Student: The target is cytochrome c from Terriglobus albidus: MRRLLMLTLMATSTLGAAVTADRLTELRARMDALQDMRDDLRDALDTKDGAKTAALSGEIVRLLQQDQAVWKEQGFDDVLKINQGTIELAEKIGSQAKNGETQHALESYLALQKSCASCHDLHPEKRVH

The starting antibody Fv, numbered sequentially along each chain (H: heavy, L: light, no prefix for the target), is: VH: QVQLQQSGPELVRPGVSVKISCKGSGHTFTSFNNHWVRQSHVKSLEWIGVISPENGQANYNQRFKGKATMTVDKSSSTAYLELARLTSEDSAIYYCSRVPLRRRKIENYWGQGTTLTVSS VL: DIMLTQSPLSLPVSLGDQASISCRSSQGSPLIQRFLRIEWYLQKPGQSPKLLIYKTSNRASGVPDRFSGSGSGTDFILKISRVEAEDLGVYYCFQSLLAPYTFGGGTKLEIK

In silico complex, binder last:
């Protein structure tokens, strides 16, 4: 931590690289957490656990909104559109779970998984600068 | 290493109940849903249901509602399958299976199976 | 319920042959056509089933690359490019898209 701050005193380009590296590390951590949460979400759907489904969907929305800020800053319009659709699907899963609409929540989850795959196929984490 | 150890074989008369156990080790018990599957000579593999080890929430194959009851005990990392009003048609090998929550290379884990013989 | 039909029921081979096993869903609703994915298991005598393929085409850890899965919609295939003695046993396809989750009836891979 303190050694990174000492390195940022050398040049503005050095400071920018350190900030970008920290942001990339956080982005990768959120991508891993999102994968784990999507697996947990499927397990909650398998047991028809509406309360856990809704809770996990809310956390997924929160993490996807943080990713959205990165895609907006980077100007990745293709990724932004897909990620916004993914957020809407996650919100829909939560609403459907709260209403006891288990079959509809499963269908929304399957669409969410396809939306995530489409985003991953664009490799946005490799495009960040 | 994940291991699922099931209780031993059962030979019983028709009309009684039996309770099969599945004890897990080498993983966090609450991280994995527990599935029960049976294998008979006649129908091969049949899915019985799935239970959450966290809170006991379960989803049963309709064919086994009233026949099968799934429970969990978190303190012993053990899932249970109780089978009621046994007939010779319930003679089968019963398996527990768990799927890891964190996966890049999916593995699922199966117990060794518990043979149930129901004879008149 | 999604019923899975495997063919053939028995597949006699010589070691080194290519083998193909088919799995077909009884239903083809739009949901199934879009999202059905198949797992493949091998069960050797006296053993529990072991996962070979998940999500139609992904090999499980430690599974040799002579195993490959493919298919979409309602039709799925497991291929073994060069059968070895350790590959003999009964193969099952499995779906976990819609409860009740279901297995195919099995395909026995055996020596001619």
């Amino acid at each position: 931590m303190r050694r990174l701050l000492m390195l940022t005193l050398m040049a503005t380009s050095t400071l920018g690289a350190a900030v970008t590296a920290d942001r990339l590390t956080e982005l990768r951590a959120r991508m891993d957490a999102l994968q784990d949460m999507r697996d947990d979400l499927r397990d909650a759907l398998d047991t028809k656990d509406g309360a856990k489904t809704a809770a996990l969907s809310g956390e997924i929305v929160r993490l996807l909104q943080q990713d959205q800020a990165v895609w907006k800053e980077q100007g990745f319009d293709d990724v932004l559109k897909i990620n916004q659709g993914t957020i809407e699907l996650a919100e829909k899963i939560g609403s459907q779970a709260k209403n006891g609409e288990t079959q509809h929540a499963l269908e929304s989850y399957l669409a969410l998984q396809k939306s995530c795959a489409s985003c991953h196929d664009l490799h946005p984490e490799k495009r960040v600068h | 290493q994940v291991q699922l150890q099931q209780s031993g074989p059962e030979l019983v008369r028709p009309g009684v109940s039996v309770k099969i156990s599945c004890k897990g080790s080498g993983h966090t018990f609450t991280s994995f849903n527990n599935h029960w599957v049976r294998q008979s000579h006649v129908k091969s593999l049949e899915w019985i249901g799935v239970i959450s080890p966290e809170n006991g929430q379960a989803n049963y194959n309709q064919r086994f509602k009233g026949k099968a009851t799934m429970t969990v005990d978190k303190s012993s990392s053990t899932a249970y399958l109780e089978l009621a009003r046994l007939t010779s048609e319930d003679s089968a090998i019963y398996y527990c299976s768990r799927v890891p929550l964190r996966r890049r290379k999916i593995e699922n884990y199966w117990g060794q199976g518990t043979t149930l013989t129901v004879s008149s | 319920d999604i019923m899975l039909t495997q063919s053939p029921l028995s597949l006699p081979v010589s070691l080194g042959d290519q083998a193909s096993i088919s799995c077909r869903s009884s239903q083809g609703s739009p949901l199934i056509q879009r999202f059905l994915r198949i797992e493949w298991y091998l069960q050797k005598p006296g053993q529990s089933p072991k996962l070979l393929i998940y999500k139609t085409s992904n090999r499980a850890s430690g599974v040799p690359d002579r195993f490959s899965g493919s298919g979409s919609g309602t039709d799925f295939i497991l291929k073994i490019s060069r059968v070895e003695a350790e590959d003999l046993g009964v193969y099952y396809c499995f779906q976990s898209l819609l409860a009740p989750y279901t297995f195919g009836g099995g395909t026995k891979l055996e020596i001619k």

Tutor: All structures and binding effects here are computed, not observed.

Student: Is S to R at position L:96, in CDR-L3, bad news for binding?

Tutor: Yes, the prediction is bad news. Both residues hydrogen-bond to R42 through their backbone, so arginine adds no contact. H:R104 gains a salt bridge with D36, but H:R103 ends up near R42, and crowded positive charge may be the cost.

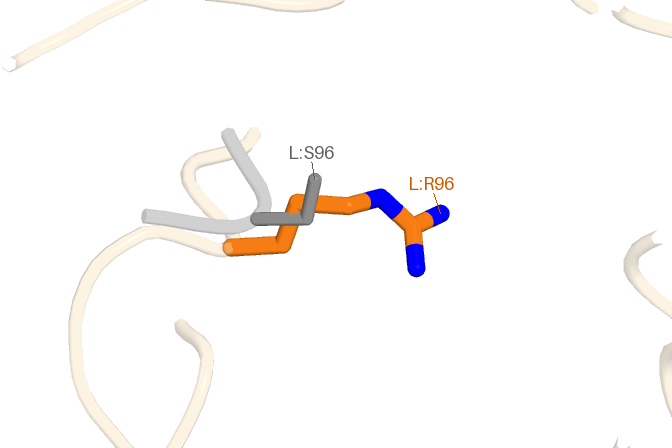
S to R at L:96, with no target residue near enough to draw; close-ups show old side chains gray, new ones orange and target residues blue. Only one of the repeated predictions is pictured each time, with dashes for its possible hydrogen bonds; some don't hold up in repeat predictions, and the text doesn't count them.

Student: Is binding diminished by Y to F at position L:101, also in CDR-L3?

Tutor: No, predicted binding is enhanced. Tyrosine hydrogen-bonds to D46, while phenylalanine simply rests against it. L:F35 gains contact with Q113 and L:L98 with L106, so better packing nearby may outweigh the lost bond. This design becomes the parent sequence, the one later swaps build on.

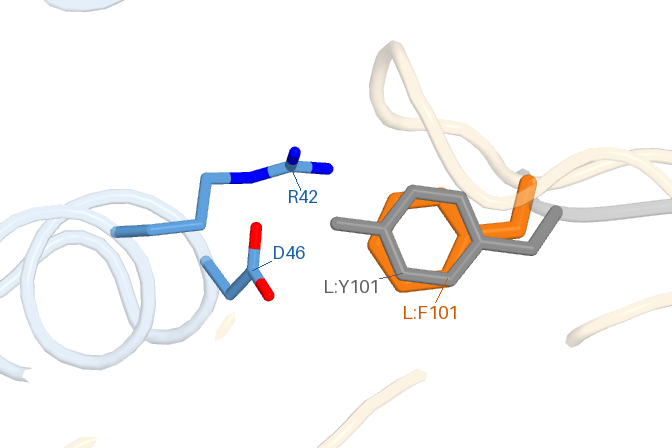
Y to F at L:101, with R42 and D46.

Student: Label L to M at position H:101, in CDR-H3, as gain, loss or neutral.

Tutor: Neutral, as modelled. Both hydrophobic side chains lie against D43, apparently doing the same job. Leucine stays.

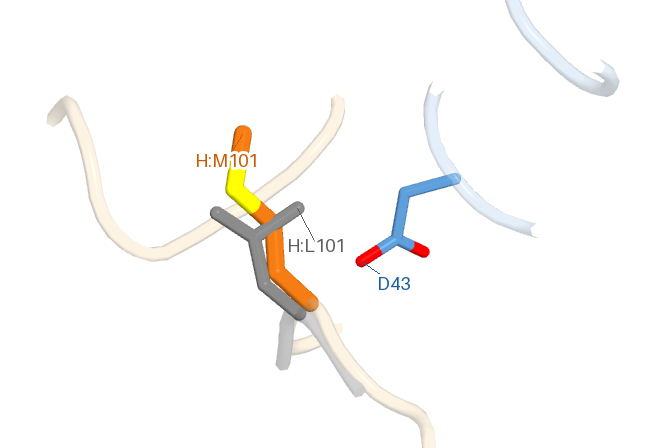
L to M at H:101, with D43.

Student: Is Q to S at position H:57, in CDR-H2, a gain-of-affinity swap?

Tutor: Yes, computed affinity improves. Glutamine touches D49 and hydrogen-bonds to the K48 backbone. Serine does both and also bonds to the T47 backbone, while H:A58 gains a backbone-to-backbone bond with T47. The shorter side chain probably lets the loop settle closer. The parent sequence now carries both L:F101 and H:S57.

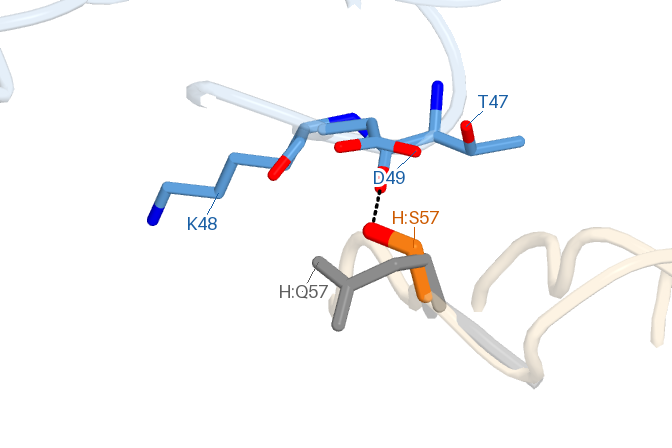
Q to S at H:57, with T47, K48 and D49.

Student: Would F to L at position L:35, in CDR-L1, help or hurt?

Tutor: It is predicted to hurt. The ring spans L110, Q113 and K114, whereas leucine reaches only L110. L:R34 also stops packing against K114 and is left with a like charge nearby, which may contribute.

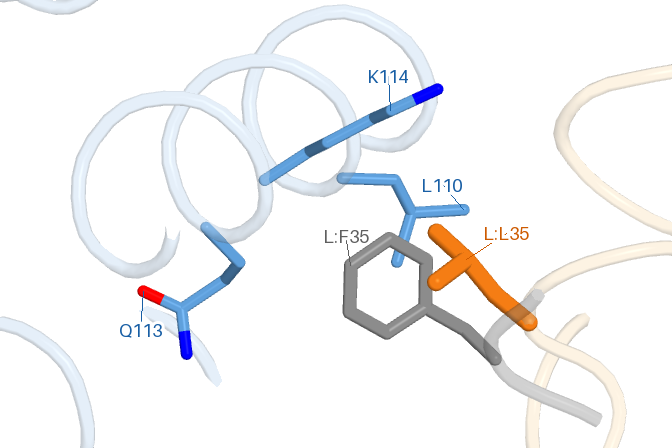
F to L at L:35, with L110, Q113 and K114.

Student: Tell me whether F to R at position L:101 leaves binding better or worse than in the parent sequence.

Tutor: Far worse, by prediction. Phenylalanine only grazes D46 in the parent sequence, and arginine forms a salt bridge with it, yet H:R103 loses its packing against R42. Since H:R103 already pairs with D46 in the parent, another positive charge may crowd the site.

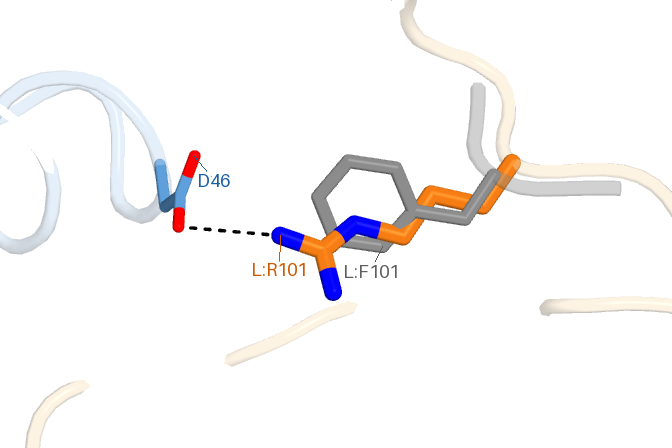
F to R at L:101, with D46.

Student: Is R to Y at position H:103, in CDR-H3, bad news?

Tutor: Yes, in the predictions. Arginine lies against R42, despite their like charges, and forms that salt bridge with D46. Tyrosine holds no lasting contact with the target, so relieving the repulsion apparently does not repay the losses.

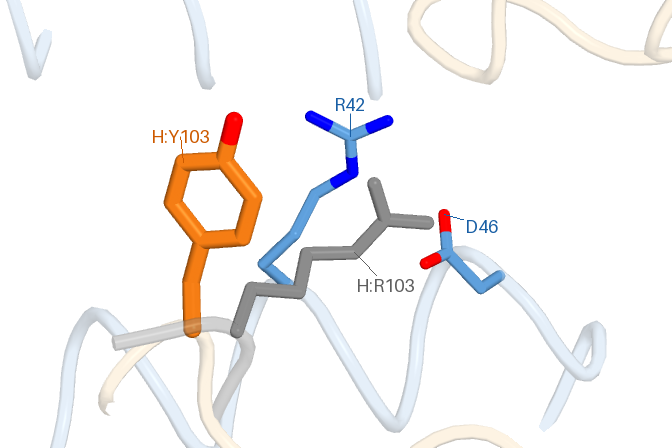
R to Y at H:103, with R42 and D46.

Student: Is binding diminished with L to N at position H:101?

Tutor: Yes, modelled binding is diminished. Leucine sits against D43, but the smaller, polar asparagine hardly reaches it. Neighboring H:R102 shifts toward R42 and D43, giving up its salt bridges with D36 and D40. A longer hydrophobic side chain may hold this loop in place.

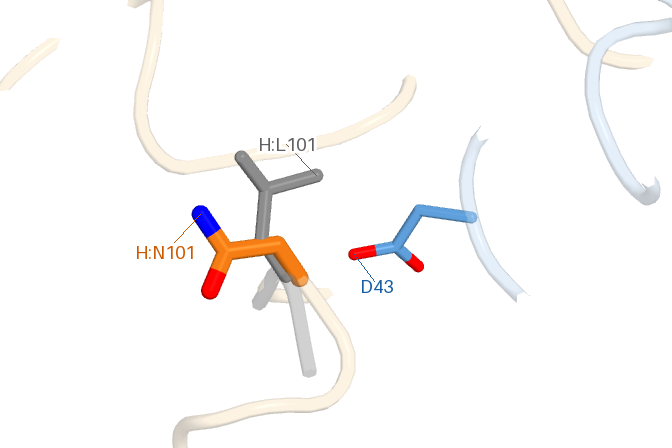
L to N at H:101, with D43.

Student: Gain, loss or neutral for S to A at position H:57?

Tutor: A predicted loss. Alanine still touches D49, but without the hydroxyl the bonds to the T47 and K48 backbone disappear. Farther off, L:F35 loses Q113 and K114. Serine's advantage therefore seems to involve hydrogen bonding as well as size.

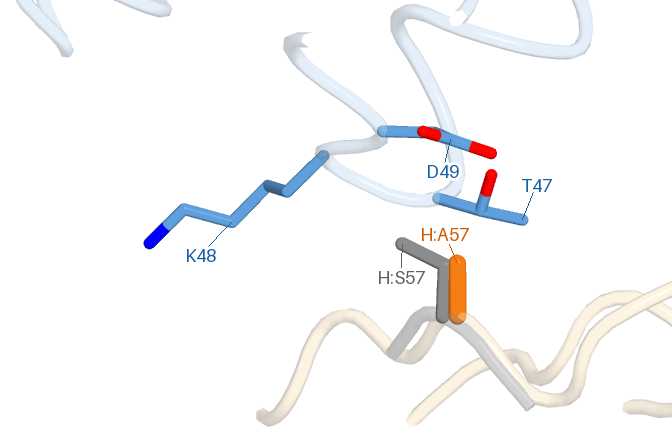
S to A at H:57, with T47, K48 and D49.

Student: Does L to F at position L:31, in CDR-L1, bring a gain of affinity?

Tutor: No, it sharply reduces predicted affinity. Leucine fits against L110 and A111, while phenylalanine meets E107 and L110. L:F35 loses Q113, L:L97 loses L110, and even H:S57 loses its bond to K48. The bulkier ring may nudge the whole binder out of position.

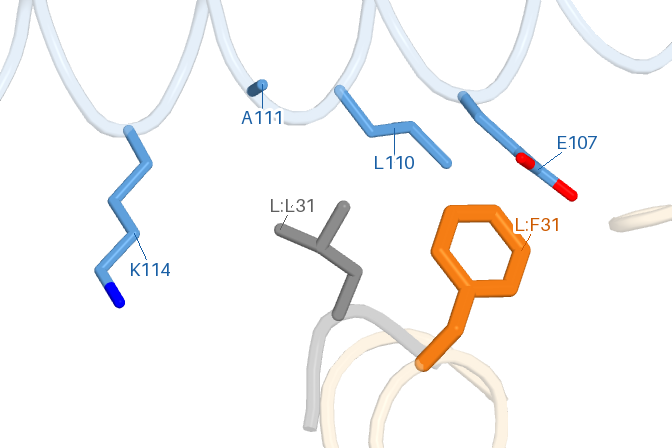
L to F at L:31, with E107, L110, A111 and K114.

Student: Would R to F at position H:102, in CDR-H3, help or hurt the interaction?

Tutor: Hurt, the predictions say. Arginine packs against D36 and D39, forms salt bridges with D36 and D40, and bonds to D43 through its backbone. Phenylalanine touches D39, R42 and D43 but offers these acidic residues no countercharge. CDR-H2 also loses contacts with T47 and K48.

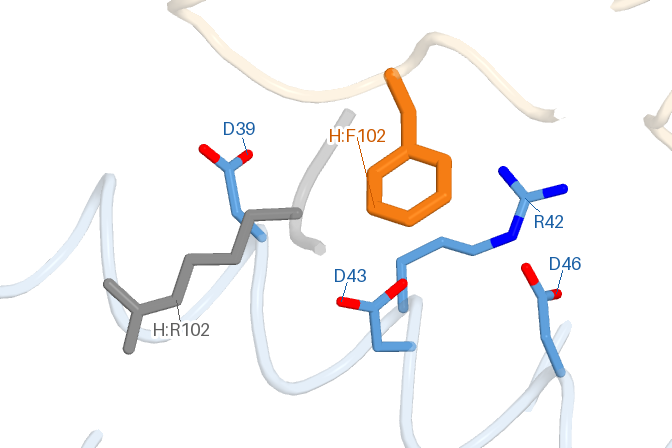
R to F at H:102, with D39, R42, D43 and D46, the old binder overlaid on the new pose.

Student: Does F to G at position L:35 leave binding better or worse than the parent's?

Tutor: Neither; computed binding is about equal. Glycine gives up Q113 and K114 and only brushes L110. However, L:S29 now hydrogen-bonds to E107, and L:L31 and L:I32 pack against it. Glycine's flexibility may let the loop compensate in a way leucine cannot. The parent sequence keeps phenylalanine.

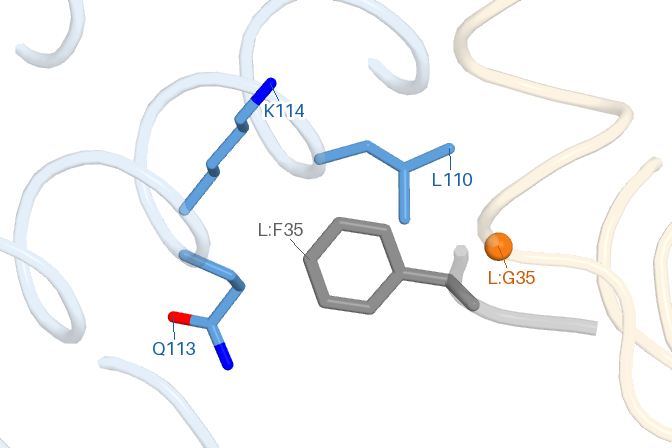
F to G at L:35, with L110, Q113 and K114.

Student: Is V to I at position H:50, in CDR-H2, bad news for binding?

Tutor: Neither good nor bad, as predicted. Valine touches T47, isoleucine reaches D46 as well, and H:N33 gains a hydrogen bond to D43. There seems to be room for the extra carbon, but the added contacts bring no clear benefit, so valine stays.

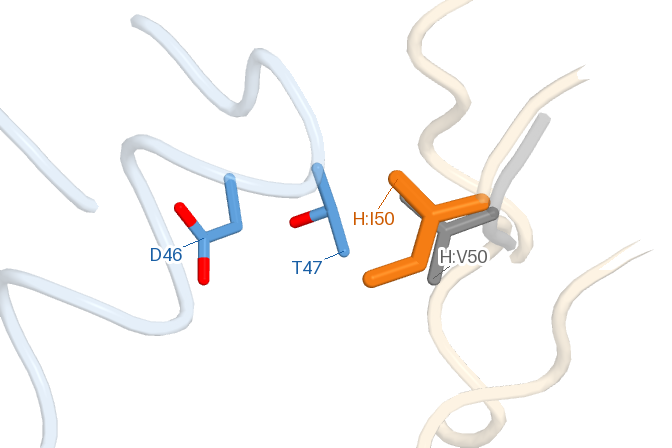
V to I at H:50, with D46 and T47.

Student: Is binding diminished by S to I at position H:52, in the same loop?

Tutor: Yes, the predicted drop is large. Serine sits against T47, and with isoleucine the binder has no reliable placement on the target, so its contacts cannot be read. A branched side chain may simply be too big here.

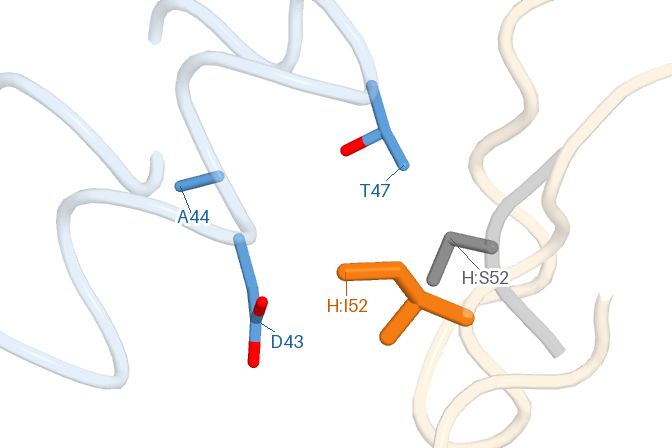
S to I at H:52, with D43, A44 and T47.

Student: Label F to P at position L:35 as gain, loss or neutral.

Tutor: A loss, as computed. Proline keeps none of the ring's contacts with L110, Q113 and K114, and L:R34 comes off K114. L:L31 picks up E107, but rigid proline may prevent the fuller adjustment seen with glycine.

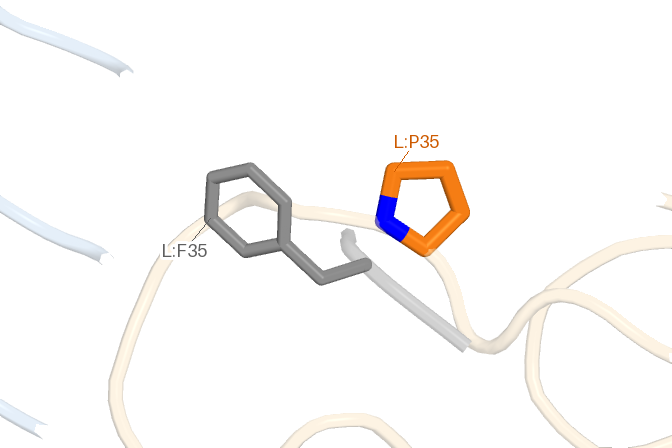
F to P at L:35, the old binder overlaid on the new pose, with no target residue near enough to draw.

Student: Is L to M at position H:101, tried again on the current parent sequence, a gain-of-affinity swap?

Tutor: No, predicted affinity is again about unchanged. Methionine takes over leucine's contact with D43, and leucine is retained.

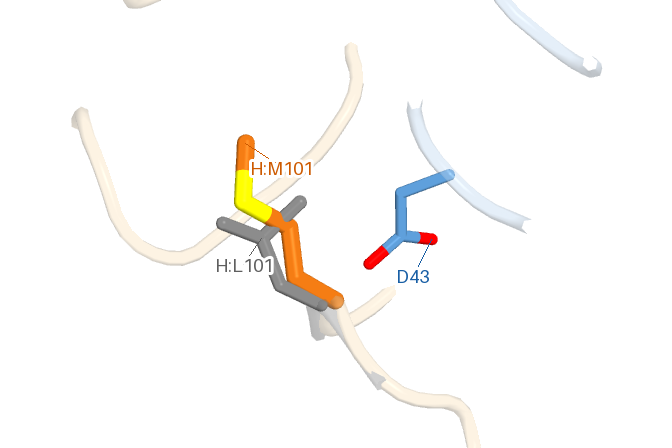
L to M at H:101, with D43.

Student: Which design is best overall?

Tutor: The one combining Y to F at position L:101 with Q to S at position H:57. It is predicted to bind better than the start, with a confidently modelled interface: VH: QVQLQQSGPELVRPGVSVKISCKGSGHTFTSFNNHWVRQSHVKSLEWIGVISPENGSANYNQRFKGKATMTVDKSSSTAYLELARLTSEDSAIYYCSRVPLRRRKIENYWGQGTTLTVSS VL: DIMLTQSPLSLPVSLGDQASISCRSSQGSPLIQRFLRIEWYLQKPGQSPKLLIYKTSNRASGVPDRFSGSGSGTDFILKISRVEAEDLGVYYCFQSLLAPFTFGGGTKLEIK

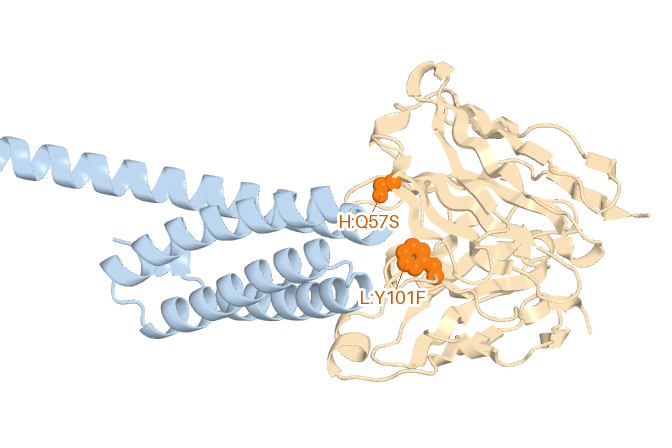
The final complex, target pale blue and binder pale orange, with side chains changed from the start as orange spheres.

Student: What does this target want from a binder?

Tutor: The predictions favor arginines at H:102 and H:103, facing the acidic helix that carries D36, D40 and D46, with H:R104 also pairing with D36 and D39. Beside them, H:101 suits leucine or methionine against D43.

Around T47, K48 and D49, they favor a close approach by CDR-H2: a small residue at H:52, serine's hydroxyl at H:57, and valine or isoleucine at H:50.

On the helix bearing L110, they favor leucine at L:31 and phenylalanine at L:35, where glycine is tolerated but leucine and proline fare worse. Near D46, L:101 does best as phenylalanine.

They argue against extra bulk at H:52 or L:31, aromatic replacements for H:R102 or H:R103, and added arginines at L:96 or L:101, even when a new salt bridge forms.